# Shaping an antibody against a Rhodococcus transcriptional regulator

An isoleucine on a surface loop, set among acidic neighbours, marked this site on the target, a transcriptional regulator from Rhodococcus. The binder was an antibody Fv. Nothing was measured here: every structure and every outcome is a computational prediction.

Target sequence: MSADSDLPRHPLLGLDDVVHQKTRLAILTLLGDGIEVDFSFLRSTLGLTDGNLGRHLEILATAGYIAVRKSYNGRRVLSWVRITESGRLALAAEANALRALLHPFTAPLTPGGEQHPD

Starting design: VH: EVQLVESGGGLVQPGGSLRLSCAASGFIFSLYPMHWVRQAPGKGLEWVASINLEDDKIYYADSVKGRFTISADTSKNTAYLQMNSLRAEDTAVYYCARGSPSSRRSGLFPYWGQGTLVTVSS VL: DIQMTQSPSSLSASVGDRVTITCRASQSISDDLAWYQQKPGKAPKLLIYSADRLRSGVPSRFSGSRSGTDFTLTISSLQPEDFATYYCQQTYSYPLTFGQGTKVEIK

Backbone model:
């Protein structure tokens, strides 16, 4: 529990542990279009086993960041994954926090110009 | 943030050629199908061409087959439309669009560029 | 090729009205239909995919439905920002095809 009521909070302490984990962050970015994608696409794109992907999807779903639904393609069951509004907002917050954290290290190179202040 | 920026439009005479570019950023380019969709002034949307970089499949509308070539350079995150033997009916705003990464969703267009105008006129 | 026949070509409606736009496919396309909104001078924006799936972030007053090869976009309570042209598009097979569009004008 943070007890830091009067002190500046380091940007990393504000990151959402559910979103910040590399696999779950990657899943959310692939869902960022706001459109469902299937389980097989996520698994193959991220190089995961069924079990590993399944565990990460459960964590994201429990946090309310994704929804999963089933459908049939003939005899096979397809799992579809979409980002929720809560998930979209959580991903945006993560992106903003990372942008702020990394800003001092991403100064542009311009001819005769000044670099970004940090 | 996904961004698509078209360039290369302009005025060209019938029979001429133009090459359109679509500079992409904010996503892993090679995972997504890229499309060209056009809209003649005051008219509806017409799909032109698609390239799926994952399986190298390319598709063309019958109206442009043999005259237009879609391609992509993954090292530059850029899709192209080479337009040859241009006709008056090719006059349109040409949009670059990015599809969904899933093969079952590849024909959707969740993101579009701002468009570039091609005018084919004597 | 799959033809998409959209109706009406245009309509005028008041803020708060329920607006319905229809699109008919020339053959079965399963649920593989999308709806786009295009405002003047802007690129189209995807609203609905798979006939009735609302893209995350799109207002809930938009909805889609399917009956066989007939598809419907409904705006339950028209808002001033909904003035636009709407297109259906089949995503079932290449060549990808659009309806001819429906212009919605706000009185």
């Amino acid at each position: 529990m943070s007890a830091d009521s009067d002190l500046p909070r380091h940007p990393l302490l504000g990151l959402d542990d559910v979103v910040h984990q590399k696999t779950r962050l990657a899943i959310l970015t692939l869902l960022g279009d706001g459109i469902e994608v299937d389980f097989s696409f996520l698994r193959s794109t991220l190089g995961l086993t069924d079990g590993n992907l399944g565990r990460h999807l459960e964590i994201l779903a429990t946090a309310g960041y994704i929804a999963v639904r089933k459908s049939y393609n003939g005899r096979r069951v397809l799992s579809w994954v979409r980002i929720t509004e809560s998930g979209r907002l959580a991903l945006a917050a993560e992106a903003n926090a990372l942008r702020a954290l990394l800003h001092p290290f991403t100064a542009p190179l311009t001819p005769g110009g000044e670099q970004h202040p940090d | 943030e996904v961004q698509l920026v078209e360039s290369g439009g302009g005025l060209v005479q019938p029979g001429g050629s133009l090459r359109l570019s679509c500079a992409a950023s904010g996503f892993i380019f090679s995972l997504y199908p890229m499309h060209w969709v056009r809209q003649a002034p005051g008219k509806g949307l017409e799909w032109v061409a698609s390239i799926n970089l994952e399986d190298d499949k390319i598709y063309y509308a019958d109206s442009v087959k043999g005259r237009f070539t879609i391609s992509a350079d993954t090292s530059k995150n850029t899709a192209y439309l080479q337009m040859n033997s241009l006709r008056a009916e090719d006059t349109a705003v040409y949009y670059c669009a990015r599809g969904s990464p899933s093969s079952r969703r590849s024909g959707l267009f969740p993101y579009w560029g701002q468009g570039t105008l091609v005018t084919v006129s004597s | 090729d799959i033809q998409m026949t959209q109706s009406p070509s245009s309509l005028s409606a008041s803020v708060g009205d329920r607006v319905t736009i229809t699109c008919r496919a020339s053959q079965s396309i399963s649920d593989d239909l999308a709806w786009y909104q295009q405002k003047p001078g802007k690129a189209p924006k995807l609203l609905i995919y798979s006939a009735d799936r609302l893209r995350s972030g799109v207002p809930s007053r938009f909805s889609g439905s399917r009956s066989g090869t007939d598809f419907t976009l409904t705006i339950s309570s028209l808002q001033p920002e909904d003035f636009a042209t709407y297109y259906c598009q089949q995503t079932y097979s290449y060549p990808l095809t659009f309806g001819q569009g429906t212009k919605v004008e706000i009185k």

The prefixes H: and L: denote the binder's heavy and light chains, and unprefixed residues belong to the target. Numbering runs sequentially along each chain and follows no antibody scheme.

In the starting model, Ile35 lay against H:Arg105, H:Leu108 and H:Pro110 of CDR-H3 and the framework residues L:Leu46 and L:Tyr49. Asp33 formed a salt bridge with H:Arg98, while L:Arg55 and L:Ser56 hydrogen-bonded to the target loop's backbone. CDR-H3 also reached Asp38, Phe41 and Trp80. Each round began from the running best and was compared with it.

## Round 1: L:Y49Q

The framework mutation L:Y49Q was predicted to be damaging and was dropped. Like the tyrosine, glutamine lay against Ile35 and Glu36 and hydrogen-bonded to the Glu36 backbone. Elsewhere, H:Arg104 and H:Arg105 lost their salt bridges, although L:Arg53 gained one with Glu36. An aromatic ring may cover the hydrophobic Ile35 better than a flexible polar side chain.

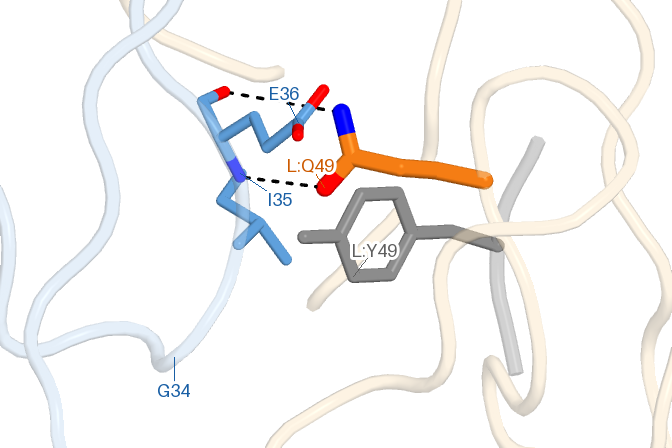
L:Y49Q beside Gly34, Ile35 and Glu36, with the old side chain gray, the new one orange and target residues blue. Throughout, dashed lines are the polar contacts of just the one model drawn; the description keeps to bonds found in a majority of the models.

## Round 2: H:S100N, H:P101A and H:R105Y

Together, the CDR-H3 mutations H:S100N, H:P101A and H:R105Y were predicted to be beneficial, giving a new running best. H:Ser100 had only grazed Ile35 and Val37, whereas asparagine rested on Ile35 and hydrogen-bonded to Asp33. H:Ala101 kept the proline's contact with Phe41.

H:Tyr105 lay against Ile35 and Glu36, giving up the arginine's salt bridge to Glu36 but removing a positive charge near Arg69. The new hydrogen bond and reduced repulsion may both have helped, though no mutation was tested alone.

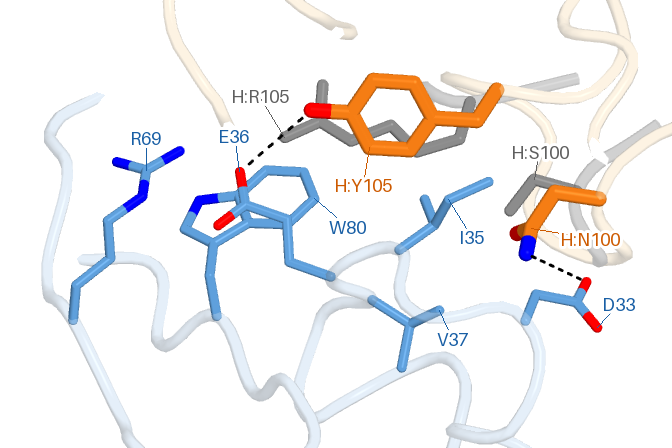
H:R105Y and H:S100N with Asp33, Ile35, Glu36, Val37, Arg69 and Trp80.

## Round 3: H:R104Y

By the score, H:R104Y in CDR-H3 was inferior, and it was not kept. The arginine had by now only brushed Trp80, while tyrosine packed against both Trp80 and Asp38. However, H:Pro110 lost contact with Asp33. Accommodating the ring may have disturbed the loop's fit elsewhere, so added contact need not mean a better design.

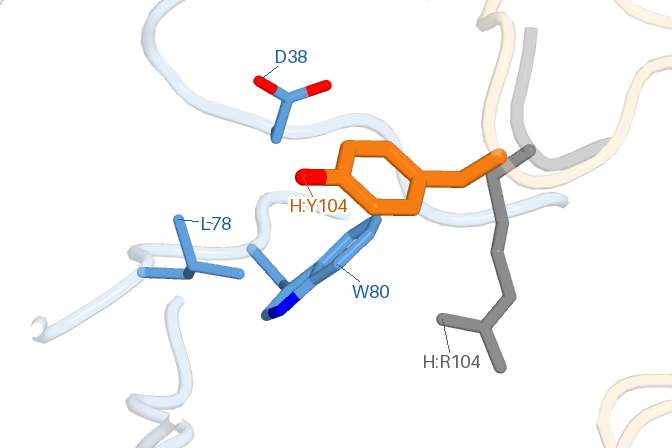
H:R104Y near Asp38, Leu78 and Trp80.

## Round 4: H:S102Y, H:Y105T and L:Y49R

Combining H:S102Y, H:Y105T and L:Y49R was predicted to be severely deleterious, so the running best stood. The variant could not be placed reliably on the target, leaving only the old contacts to reason from. Both tyrosines that had covered Ile35 and Glu36 were gone, and a large ring replaced the serine beside Phe41. Lost packing and crowding were both plausible causes.

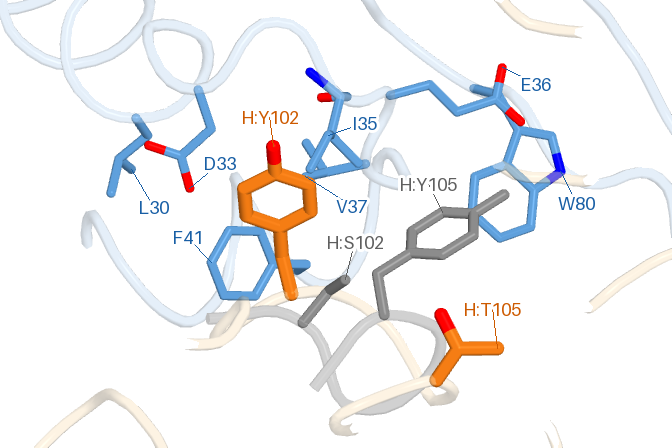
H:S102Y and H:Y105T laid onto the earlier design's pose, near Ile35, Glu36, Phe41 and Trp80.

## Round 5: H:G99Q, H:L108F and L:Y49R

The variant with H:G99Q, H:L108F and L:Y49R was far inferior by the score and was discarded. Its binding geometry was uncertain. Previously, H:Gly99 had skimmed Asp33, and H:Leu108 and L:Tyr49 had both touched Ile35. Larger CDR-H3 residues may have lacked room, or a charge may have suited the isoleucine's surroundings poorly.

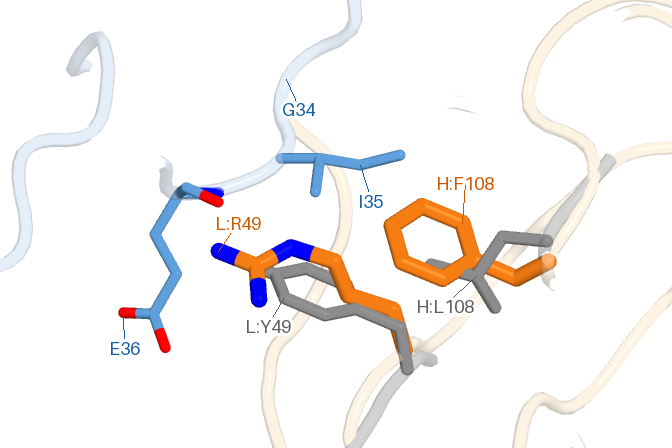
L:Y49R and H:L108F superposed on the earlier design's pose, with Gly34, Ile35 and Glu36.

## Round 6: H:L31N, L:R53D and L:R55T

H:L31N, L:R53D and L:R55T were jointly predicted to be highly damaging, and none was retained. No dependable complex emerged. H:Leu31 in CDR-H1 had made only glancing contact with Thr45. In CDR-L2, L:Arg53 had sat near Arg69, where aspartate might seem attractive, but L:Arg55 had hydrogen-bonded to the Asp33 backbone and lain against Gly34. Threonine was probably too short to do the same.

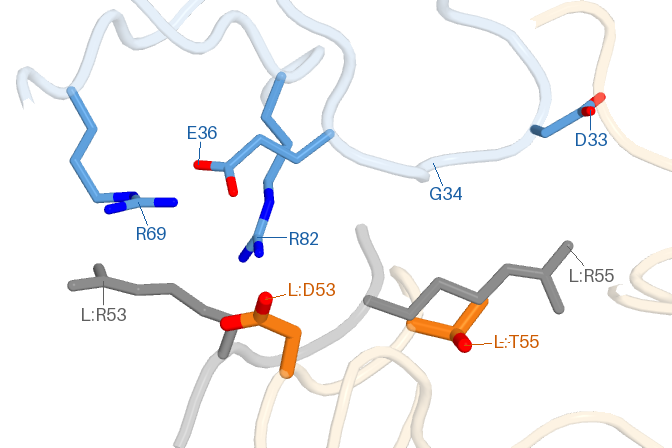
L:R53D and L:R55T with Asp33, Gly34, Glu36, Arg69 and Arg82.

## Round 7: H:Y32K, H:R98T and L:Y49K

Introducing H:Y32K, H:R98T and L:Y49K was predicted to be strongly deleterious, leaving the running best unchanged. The new contacts could not be assigned with confidence. H:Tyr32 in CDR-H1 had scarcely reached Leu30 and Asp33, so the likelier costs were removing the charge that paired H:Arg98 with Asp33 and taking the L:Tyr49 ring off Ile35.

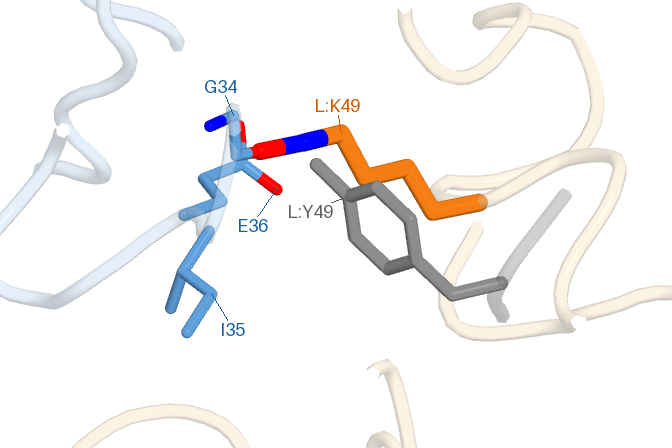
L:Y49K beside Gly34, Ile35 and Glu36.

## Round 8: H:A101L, L:L54W and L:R55G

With H:A101L, L:L54W and L:R55G, the design was markedly inferior by the score and was set aside. Its position on the target was unresolved. Leucine added bulk where alanine had met Phe41, as did tryptophan where L:Leu54 had grazed Gly34. Glycine removed the L:Arg55 side chain from beside Asp33 and Gly34. Any of these could have contributed.

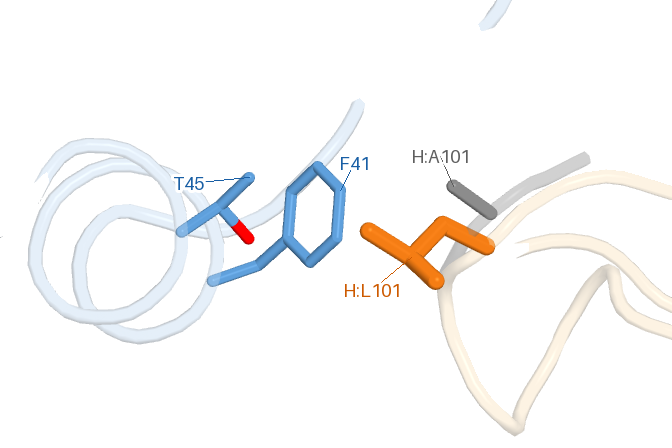
H:A101L laid onto the earlier design's pose, near Phe41 and Thr45.

## Round 9: H:E54K

The single CDR-H2 mutation H:E54K was predicted to be advantageous and joined the running best. Glutamate had made no lasting target contact, and lysine only brushed Phe41, so the contacts did not explain the gain. Reversing the charge may have suited the acidic site at longer range.

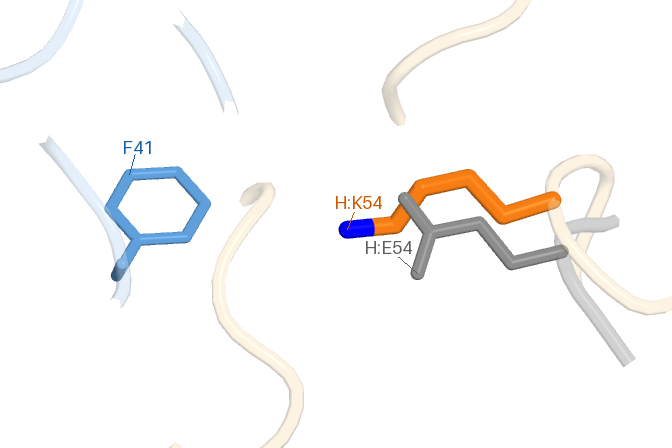
H:E54K with the target's Phe41.

## Round 10: H:G99A, H:S102R and H:P110V

The CDR-H3 set H:G99A, H:S102R and H:P110V was predicted to be neutral and was not adopted. H:Ser102 had touched Phe41, and arginine also reached Val37 and Trp80 and formed a salt bridge with Asp38. H:Ala99, like glycine, hardly met Asp33. H:Val110 kept contact with Asp33 but not Ile35, H:Leu108 also left Ile35, and H:Tyr105 exchanged its Glu36 contacts for a hydrogen bond to that residue's backbone. Gains and losses apparently cancelled.

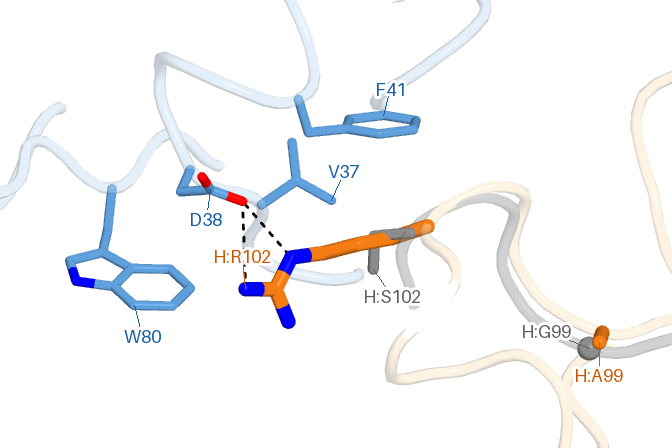
H:S102R and H:G99A with Val37, Asp38, Phe41 and Trp80.

## Round 11: H:S102R, H:S106Y and H:P110V

H:S102R, H:S106Y and H:P110V were predicted to be tolerated without benefit, so the running best remained. H:Arg102 made the same contacts as in the previous round, H:Val110 preserved the proline's packing, and neither serine nor tyrosine at H:106 engaged the target. H:Asn100 slipped off Ile35 and H:Tyr105 let go of Glu36, perhaps offsetting the new salt bridge.

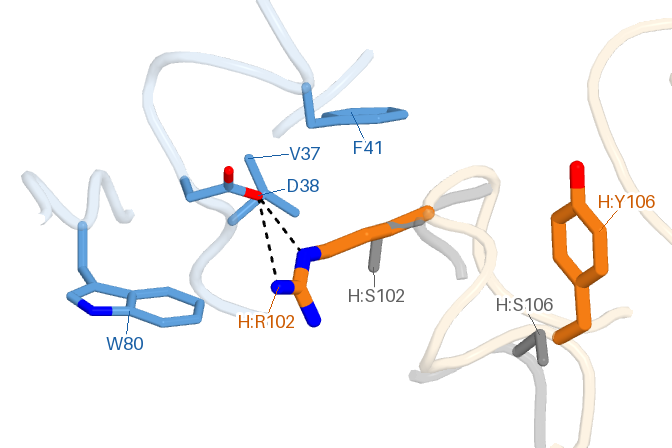
H:S102R and H:S106Y with Val37, Asp38, Phe41 and Trp80.

## Round 12: H:S102R, H:S103R and H:R104Y

The adjacent mutations H:S102R, H:S103R and H:R104Y were predicted to be deleterious and were dropped. H:Arg102 again paired with Asp38, but neither H:Arg103 nor H:Tyr104 found a steady partner. H:Tyr105 lost Glu36, and H:Leu108 lost Ile35. Every variant carrying H:Arg102 had thus given up contacts on this target loop, suggesting a trade-off.

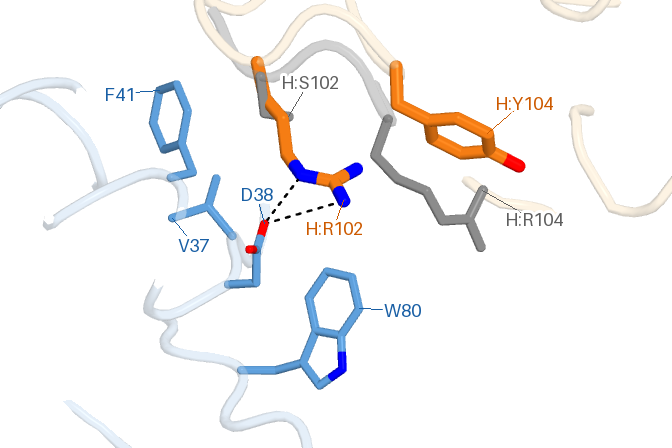
H:S102R and H:R104Y with Val37, Asp38, Phe41 and Trp80.

## Round 13: H:R104T, H:G107S and L:R53I

The combination of H:R104T, H:G107S and L:R53I was superior by the score and became the running best. The compact H:Thr104 settled against Trp80, which arginine had only skimmed. H:Ser107, like glycine, stayed clear of the target. L:Ile53 touched Glu36 and Arg69 only lightly, sacrificing a salt bridge with the former but removing a like charge beside the latter. Closer packing or reduced repulsion could explain the result, but their shares were not separated.

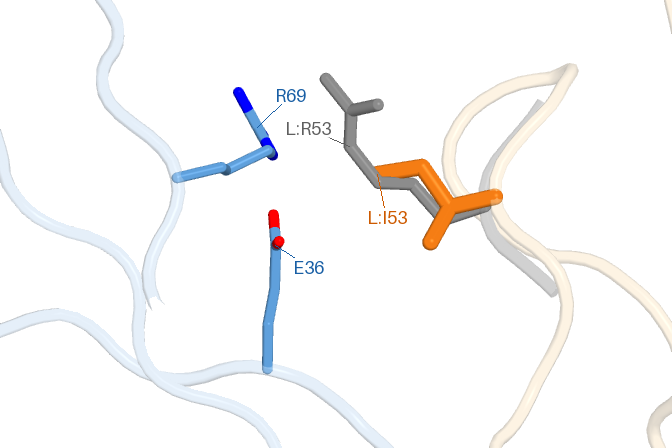
L:R53I near Glu36 and Arg69.

## Round 14: H:Y105G, L:Y49R and L:R55H

Making H:Y105G, L:Y49R and L:R55H together was predicted to be severely damaging, and none was carried forward. Glycine lost the tyrosine's contacts with Ile35, Glu36 and Trp80. L:Arg49 still touched Ile35 but bonded to the backbone of Gly34 instead of Glu36, and L:His55 met Ile35 without bonding to Asp33. The binder shifted, and H:Asn100 lost Asp33 and Ile35. The replaced residues had probably helped to hold its orientation.

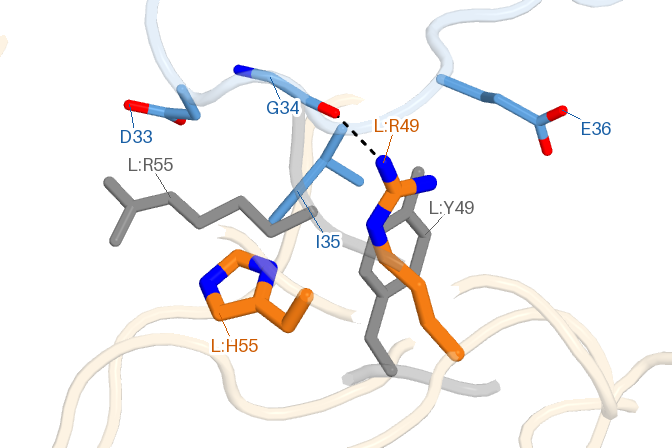
L:Y49R and L:R55H with Asp33, Gly34, Ile35 and Glu36.

## Round 15: H:N100S, H:A101P and H:S107T

A design carrying H:N100S, H:A101P and H:S107T was inferior by the score and was not kept. H:Ser100 lost the hydrogen bond to Asp33 and only grazed Ile35. H:Pro101 still met Phe41, and H:Thr107 made no steady contact. Elsewhere, H:Ser102 left Phe41 and H:Pro110 left Asp33. This partial reversal of round 2 suggested that the asparagine and alanine pair mattered, without isolating either.

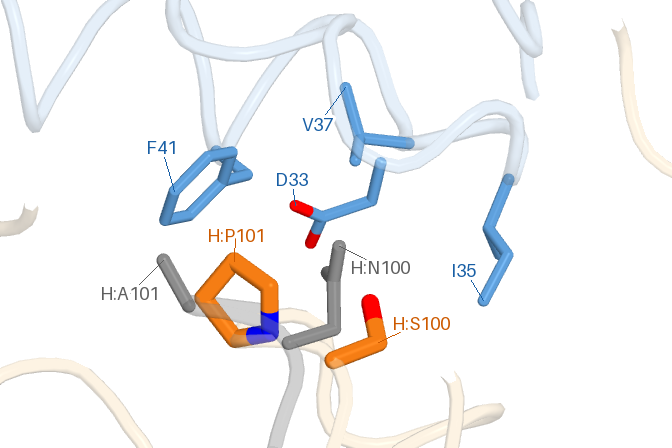
H:N100S and H:A101P with Asp33, Ile35, Val37 and Phe41.

## The final design

The best design overall came from round 13 and was far superior to the start by the score, with a confidently predicted interface. It carried H:E54K, H:S100N, H:P101A, H:R104T, H:R105Y, H:G107S and L:R53I.

Final design: VH: EVQLVESGGGLVQPGGSLRLSCAASGFIFSLYPMHWVRQAPGKGLEWVASINLKDDKIYYADSVKGRFTISADTSKNTAYLQMNSLRAEDTAVYYCARGNASSTYSSLFPYWGQGTLVTVSS VL: DIQMTQSPSSLSASVGDRVTITCRASQSISDDLAWYQQKPGKAPKLLIYSADILRSGVPSRFSGSRSGTDFTLTISSLQPEDFATYYCQQTYSYPLTFGQGTKVEIK

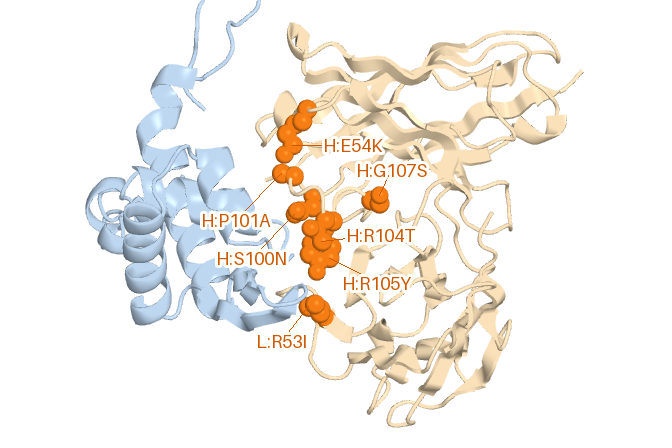
The whole final complex, with the target pale blue, the binder pale orange and side chains that differ from the start as orange spheres.

## What this target wanted from a binder

The predictions favored a close fit around the loop from Asp33 to Glu36. Ile35 was surrounded by hydrophobic and aromatic side chains: H:Tyr105, H:Leu108, H:Pro110, L:Leu46 and L:Tyr49. Asp33 took a positive charge from H:Arg98 and a hydrogen bond from H:Asn100, while L:Tyr49, L:Arg55 and L:Ser56 bonded to the loop's backbone. Toward the edges, the favored designs had small residues at H:101, H:102 and H:104 against Phe41 and Trp80, lysine at H:54, and uncharged side chains near Arg69.

The predictions disfavored glutamine at L:49 and tyrosine at H:104, each tested alone. Every combination that replaced L:Tyr49, L:Arg55 or H:Arg98 fared far worse, although other mutations may have shared the blame. Reaching for Asp38 brought no predicted gain when contacts with Ile35 and Glu36 were lost in exchange.